Side-chain changes in a minibinder against a butirosin biosynthesis protein H-like target

Target, a butirosin biosynthesis protein H-like sequence from Actinomycetes, possibly a single domain: MTGMAVRYVGDGPNCYADALTMVLGPAGPGPAAIEVLTGSPYGLSLHGPDLPIFCPSGWTPEIGIAAALDLLGWTCERTSGSVDEAVARIARATPTDPVVTGPLEMGLLPHHPSLGQAIGTEHYFVVLGLEGDVVRMHDPRGFPYATLPLDSLLAAWQTDAFVYPVEPFITRSRFRRVREVDLATALRDSLPAAVRWLVGPDAASTAERIARIVEDGLTDSQYKYLVEYTVSGGAGRLGDAAVLLAEIGCAGPARVLEHQARLVGALQHPLMAGDRAAAAALWRELAPTYPRLRDELSLVLREGPAVPVPS

Starting minibinder, 73 residues: SQLENDKMFAKSKLHYAVKKFKYLPDMAEDIIELLEEFIEILEELYEEEPDEEIQEVIEEAKALLEEVEEYAQ

The binder meets the site with two helices and the loop between them. Helix 1 runs past target Ile63, Arg196 and Trp197 and along the target loops bearing Gly48, Ser57 and Tyr164. The binder's loop lies by target Arg209, and helix 2 follows target Val199 to Asp202.

All structures and outcomes here come from computation, with a model's assessment of the interface standing in for laboratory measurement. Each variant is made from, and compared with, the baseline, meaning the best design so far. Changes are always to the binder.

Variant 1. What follows from Phe9→Leu + Asp26→Leu + Ile41→Ser, spread over both helices and the loop? Prediction: This variant is expected to be a weaker binder. In the baseline, Phe9 rests against target Arg196 and Trp197, Asp26 forms a salt bridge with target Arg209, and Ile41 touches target Arg196 and Val199. The variant cannot be placed reliably, so its contacts are unknown. Reduced packing around Arg196 is plausible, but no single change can be blamed.

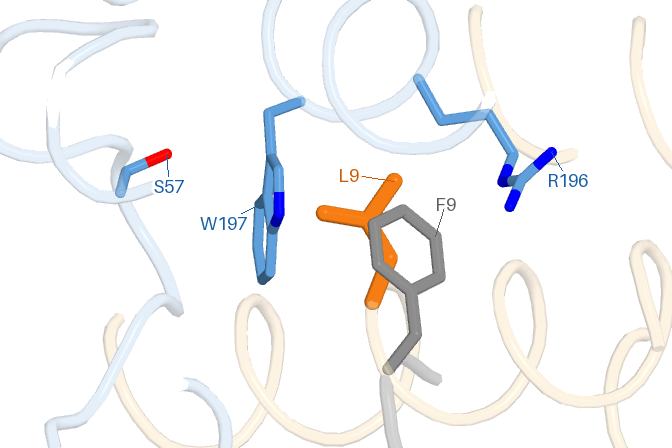
Phe9→Leu, with the old side chain in gray, the new one in orange, and target Ser57, Arg196 and Trp197 in blue. Here and below, any dashes link polar atoms that lie close in one sampled model; the text follows the consensus of the predictions, so the two can differ.

Variant 2. How does Tyr16→Arg + Asp26→Asn + Glu33→Asp compare? Prediction: A weaker binder is expected. Tyr16, on helix 1, normally lies against target Ser45, Ser57 and Gly58 and hydrogen-bonds to the backbone of target Leu46. The variant, whose placement is uncertain, removes that ring, neutralizes a partner of target Arg209 and shortens the side chain beside target Pro201. Any of these could contribute.

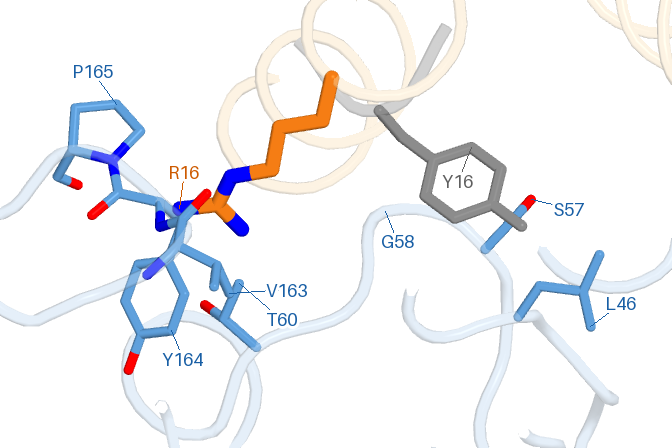
Tyr16→Arg, shown with target residues including Leu46, Ser57, Gly58 and Tyr164.

Variant 3. What does Ser12→Lys do in helix 1? Prediction: It is expected to make a weaker binder. The small serine hydrogen-bonds to the backbone of target Gly58. No dependable arrangement emerges with lysine, which may be too long for such a close approach to the target's main chain.

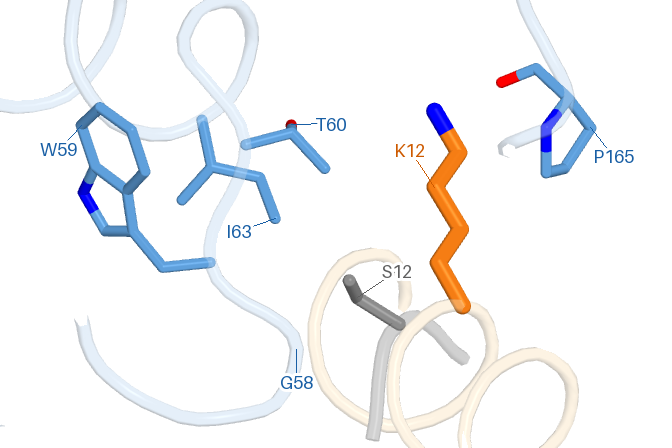
Ser12→Lys with target Gly58, Trp59, Thr60, Ile63 and Pro165.

Variant 4. What is the effect of Phe9→Asp + Tyr23→Leu + Met27→Gln, in helix 1 and the loop? Prediction: The expectation is a weaker binder. Besides Phe9, this replaces the ring lying on target Gly48 and Pro49 and the methionine alongside target Arg209. The new contacts are unresolved, though a combined loss of aromatic and nonpolar surface is a reasonable explanation.

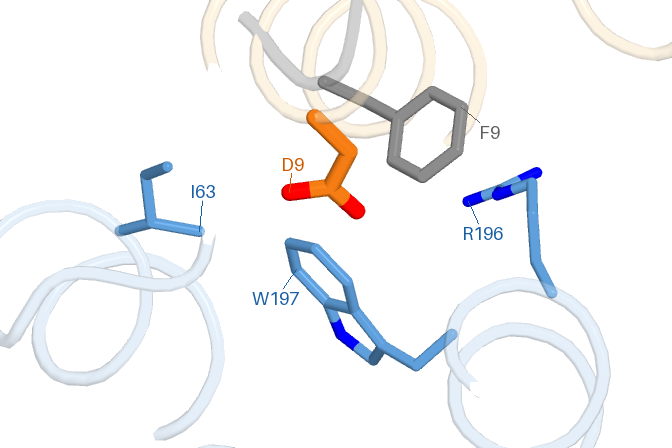
Phe9→Asp with target Ile63, Arg196 and Trp197.

Variant 5. How does Leu34→Lys in helix 2 fare? Prediction: The lysine variant is expected to be a weaker binder. Leu34 sits against target Asp202, so a positive charge might seem attractive, yet no trustworthy complex results. Leucine's compact, branched shape may be worth more here than a possible salt bridge.

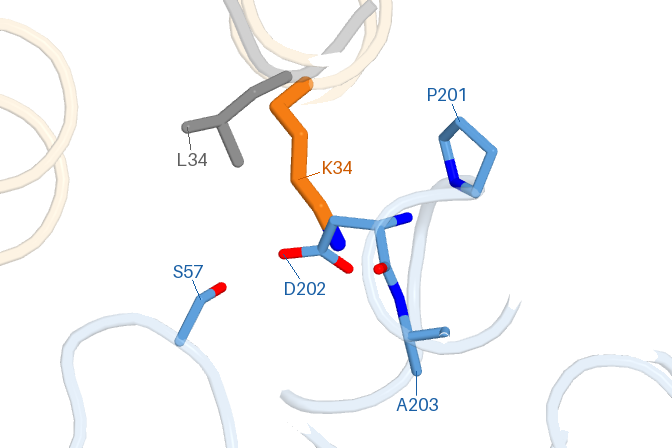
Leu34→Lys with target Ser57, Pro201, Asp202 and Ala203.

Variant 6. What comes of Asp26→Tyr + Asp30→Ser + Glu37→Lys, in the loop and helix 2? Prediction: Together they are expected to give a weaker binder. Both aspartates pair with target Arg209 in the baseline, while Glu37 lies over target Val199 and Gly200. The variant's position is unclear. Shedding so much negative charge may suit this arginine-bearing surface poorly, though the changes cannot be separated.

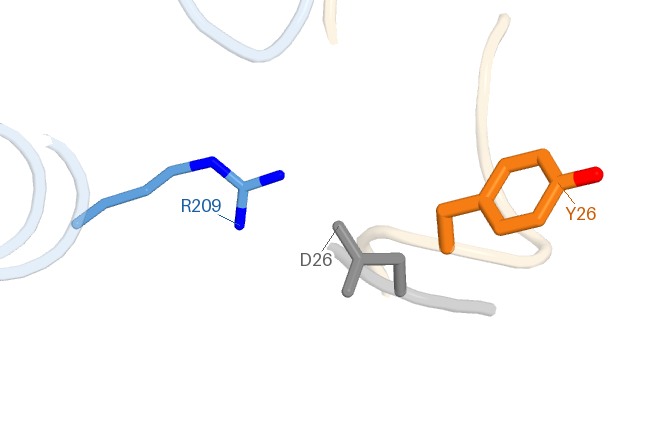
Asp26→Tyr with target Arg209.

Variant 7. What happens with Tyr16→Gln alone? Prediction: The design is expected to become a weaker binder. Glutamine can form hydrogen bonds, but it lacks the flat ring that covers target Ser45, Ser57 and Gly58. With no reliable new contacts to inspect, the inference is that polarity alone cannot replace tyrosine.

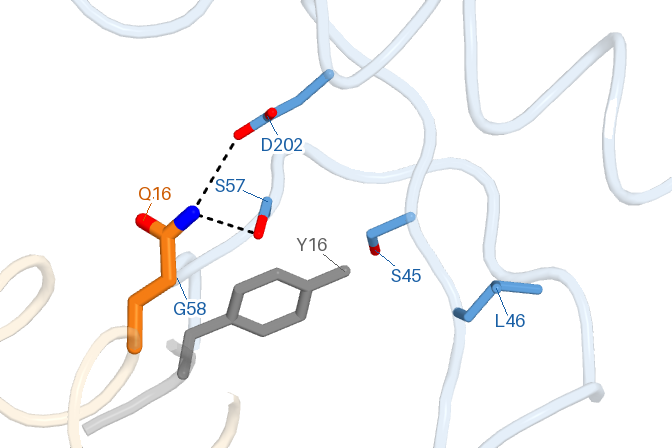
Tyr16→Gln with target Ser45, Leu46, Ser57, Gly58 and Asp202.

Variant 8. Does Glu33→Ser in helix 2 make a difference? Prediction: A weaker binder is the expected result. Glu33 leans on target Pro201, a reminder that charged side chains also supply packing surface. Serine may be too short for that role, although the modelled complex is too uncertain to confirm it.

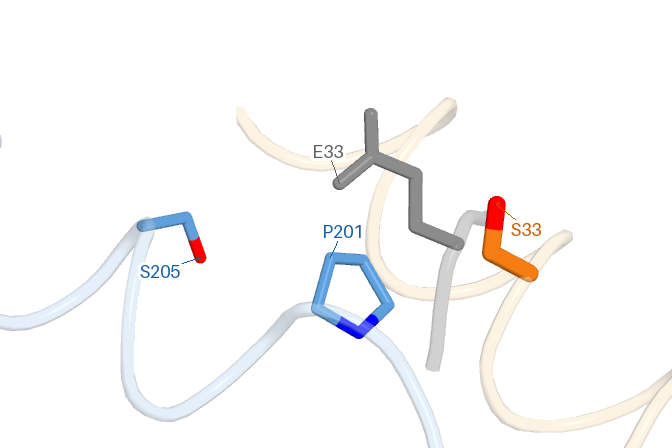
Glu33→Ser with target Pro201 and Ser205.

Variant 9. What about Gln2→Glu, at the start of helix 1? Prediction: It is expected to bind about as well as the baseline, and is not carried forward. Gln2 only grazes target Arg196, and glutamate makes no lasting contact. Elsewhere, Asp26 loses its salt bridge to target Arg209 and Ile41 its contact with target Arg196, suggesting that neither interaction is essential.

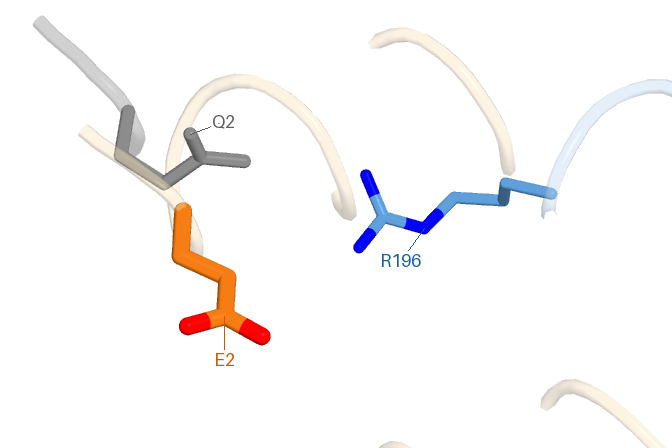
Gln2→Glu with target Arg196.

Variant 10. How does the design respond to Tyr16→His? Prediction: It is expected to be a weaker binder. Histidine retains an aromatic ring but yields no settled placement. Like glutamine, it probably cannot both cover target Ser57 and Gly58 and reach the Leu46 backbone as tyrosine does.

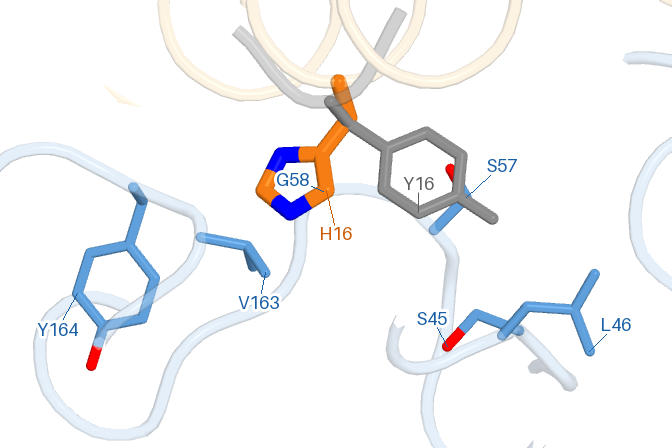
Tyr16→His with target residues including Ser45, Leu46, Ser57 and Gly58.

Variant 11. Where does Lys19→Arg + Tyr23→Phe + Asp26→Leu, in helix 1 and the loop, lead? Prediction: This combination is expected to be a weaker binder. In the baseline, Lys19 just brushes target Val163, Tyr23 covers target Gly48 and Pro49, and Asp26 pairs with target Arg209. The new contacts cannot be assigned, leaving it open whether the bulkier arginine, the missing hydroxyl or the lost charge matters.

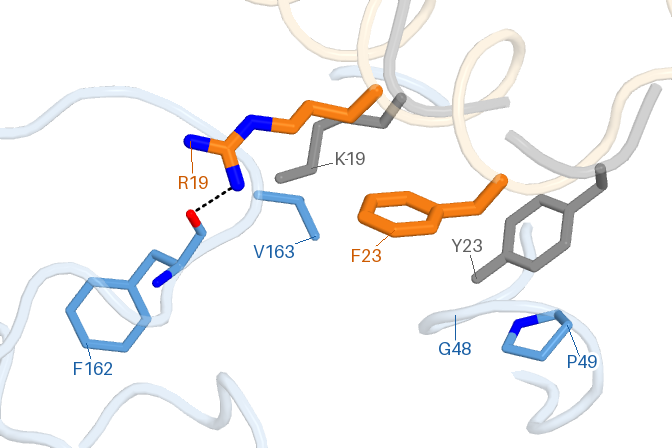
Lys19→Arg + Tyr23→Phe with target Gly48, Pro49, Phe162 and Val163.

Variant 12. What does Phe9→Leu do by itself? Prediction: This single change is expected to produce a weaker binder. Phenylalanine offers a broad, flat face to target Arg196 and Trp197, both good partners for aromatic rings. Leucine gives no convincing fit, which suggests that being hydrophobic is not enough here.

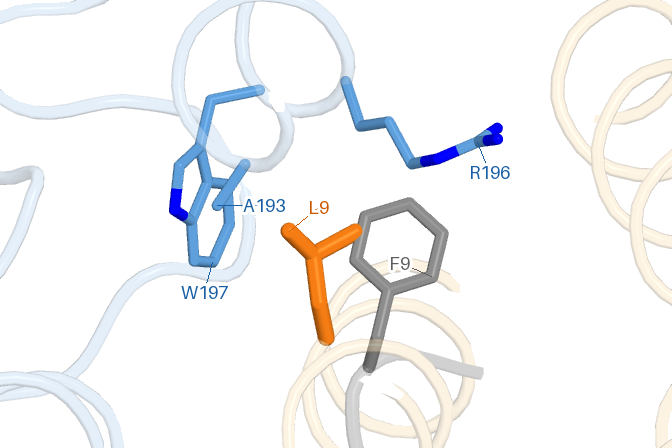
Phe9→Leu with target Ala193, Arg196 and Trp197.

Variant 13. How does Phe9→Glu compare with the baseline? Prediction: Expect a weaker binder. Glutamate could in principle pair with target Arg196, but no dependable complex supports that idea. As with leucine and the aspartate-containing variant, losing the ring against target Arg196 and Trp197 is a likely cost.

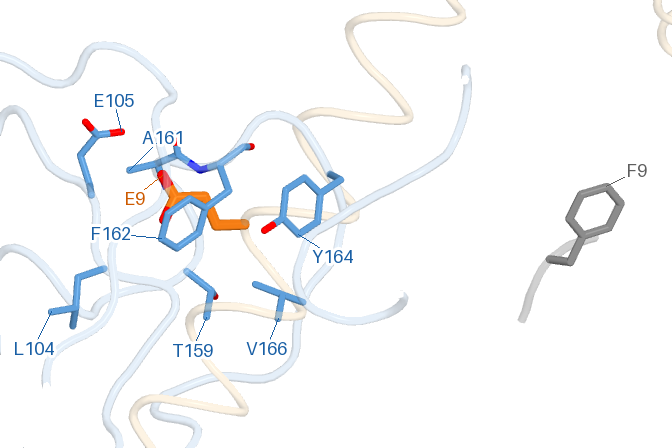
Phe9→Glu, overlaid on the baseline's pose, with target residues including Leu104, Glu105, Phe162 and Tyr164.

Variant 14. What is the effect of His15→Phe in helix 1? Prediction: This variant is expected to be a far stronger binder, and it becomes the baseline. His15 lies against target Tyr164 and Pro165 and hydrogen-bonds to the backbone of target Val163. Phenylalanine gives up that bond and keeps the packing, and its larger, less polar ring probably suits the tyrosine and proline rings better. Other contacts shift too and may contribute. Binder Lys20 leaves the backbone of target Leu46 and Gly48 for a salt bridge with target Asp202 and a hydrogen bond to target Thr206. Binder Asn5 gains a hydrogen bond to target Asp70, while binder Asp30 loses its salt bridge to target Arg209.

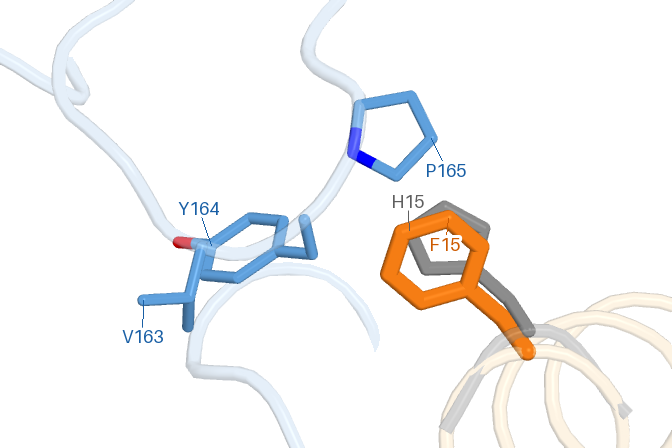
His15→Phe with target Val163, Tyr164 and Pro165.

Variant 15. What happens with Asn5→Leu, early in helix 1? Prediction: A stronger binder is expected, so Leu5 joins Phe15 in the baseline. Asparagine's hydrogen bond to target Asp70 gives way to packing against target Ala66, Ala67 and Asp70. The alanines present a nonpolar helical patch that leucine plausibly covers better. Phe15 also gains contact with target Val163, and Leu34 with target Val199, although Tyr16 loses its bond to the backbone of target Leu46.

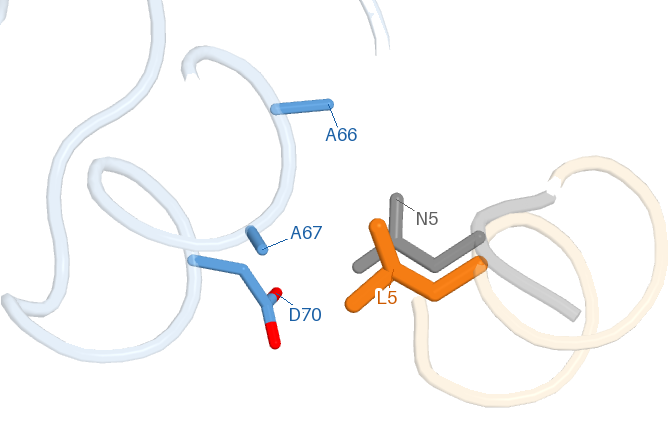
Asn5→Leu with target Ala66, Ala67 and Asp70.

Variant 16. What comes of Lys13→Met + Ala17→Ile + Glu37→Asp, across both helices? Prediction: The result is expected to be a stronger binder, and all three changes are kept. In the baseline, Lys13 hydrogen-bonds to the backbone of target Ser57 and pairs with target Asp202, whereas methionine nestles against target Ser57, Trp197 and Val199. Position 17 has no persistent target contact before or after. Asp37 preserves what glutamate does, touching target Val199 and Gly200, bonding to the Gly200 backbone and pairing with target Arg294. Binder Leu45 also comes to rest on target Arg196. Methionine's nonpolar packing is one possible explanation, but no variant isolates it, so the gain belongs to the set.

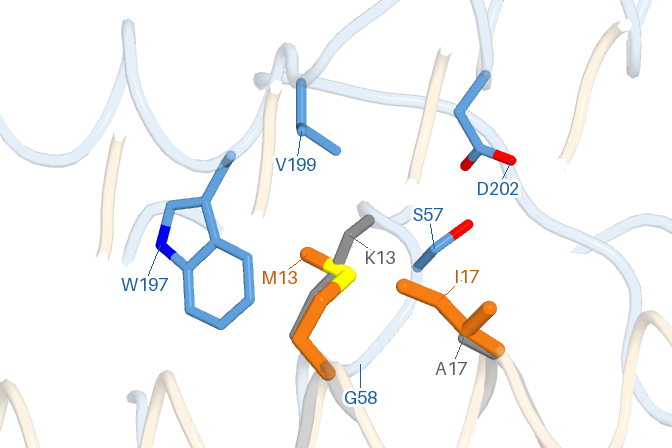
Lys13→Met + Ala17→Ile with target Ser57, Gly58, Trp197, Val199 and Asp202.

The best design overall is variant 16, carrying Asn5→Leu + Lys13→Met + His15→Phe + Ala17→Ile + Glu37→Asp. Its interface is modelled with confidence and again includes the bond from Tyr16 to target Leu46. It is expected to be a far stronger binder than the starting design.

Final sequence: SQLELDKMFAKSMLFYIVKKFKYLPDMAEDIIELLEDFIEILEELYEEEPDEEIQEVIEEAKALLEEVEEYAQ

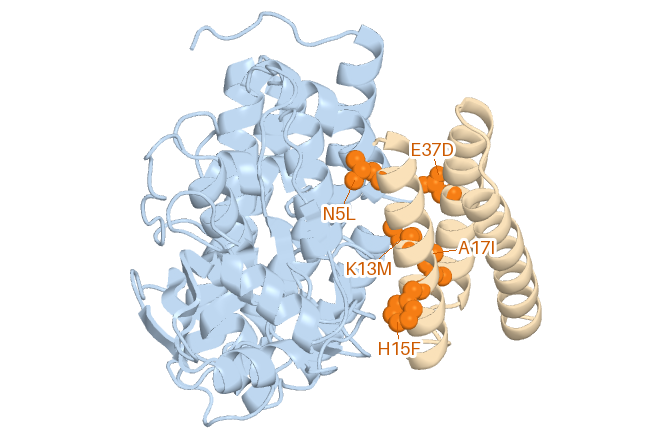
The whole final complex, with the target in pale blue, the binder in pale orange and side chains that differ from the start as orange spheres.

For this target, the predictions favor an interface carried largely by binder helix 1, with aromatic rings at key positions: Phe9 against target Arg196 and Trp197, Phe15 against target Tyr164 and Pro165, and Tyr16 across target Ser45, Ser57 and Gly58. They also favor nonpolar Leu5 over target Ala66 and Ala67, and small Ser12 beside target Gly58. At positions 5 and 15, nonpolar packing appears to be worth more than the hydrogen bond given up. Met13, Ile17 and Asp37 are supported only as a group.

On helix 2, the predictions favor keeping the reach of Glu33 and the nonpolar bulk of Leu34 along target Val199 to Asp202. Evidence for binder Tyr23, Met27, Ile41 and the acids near target Arg209 is less direct, because they change only in combinations. The changes to avoid, on these predictions, are removing the ring at position 9, replacing Tyr16 even with histidine, shortening Glu33 to serine, and placing lysine at position 12 or 34.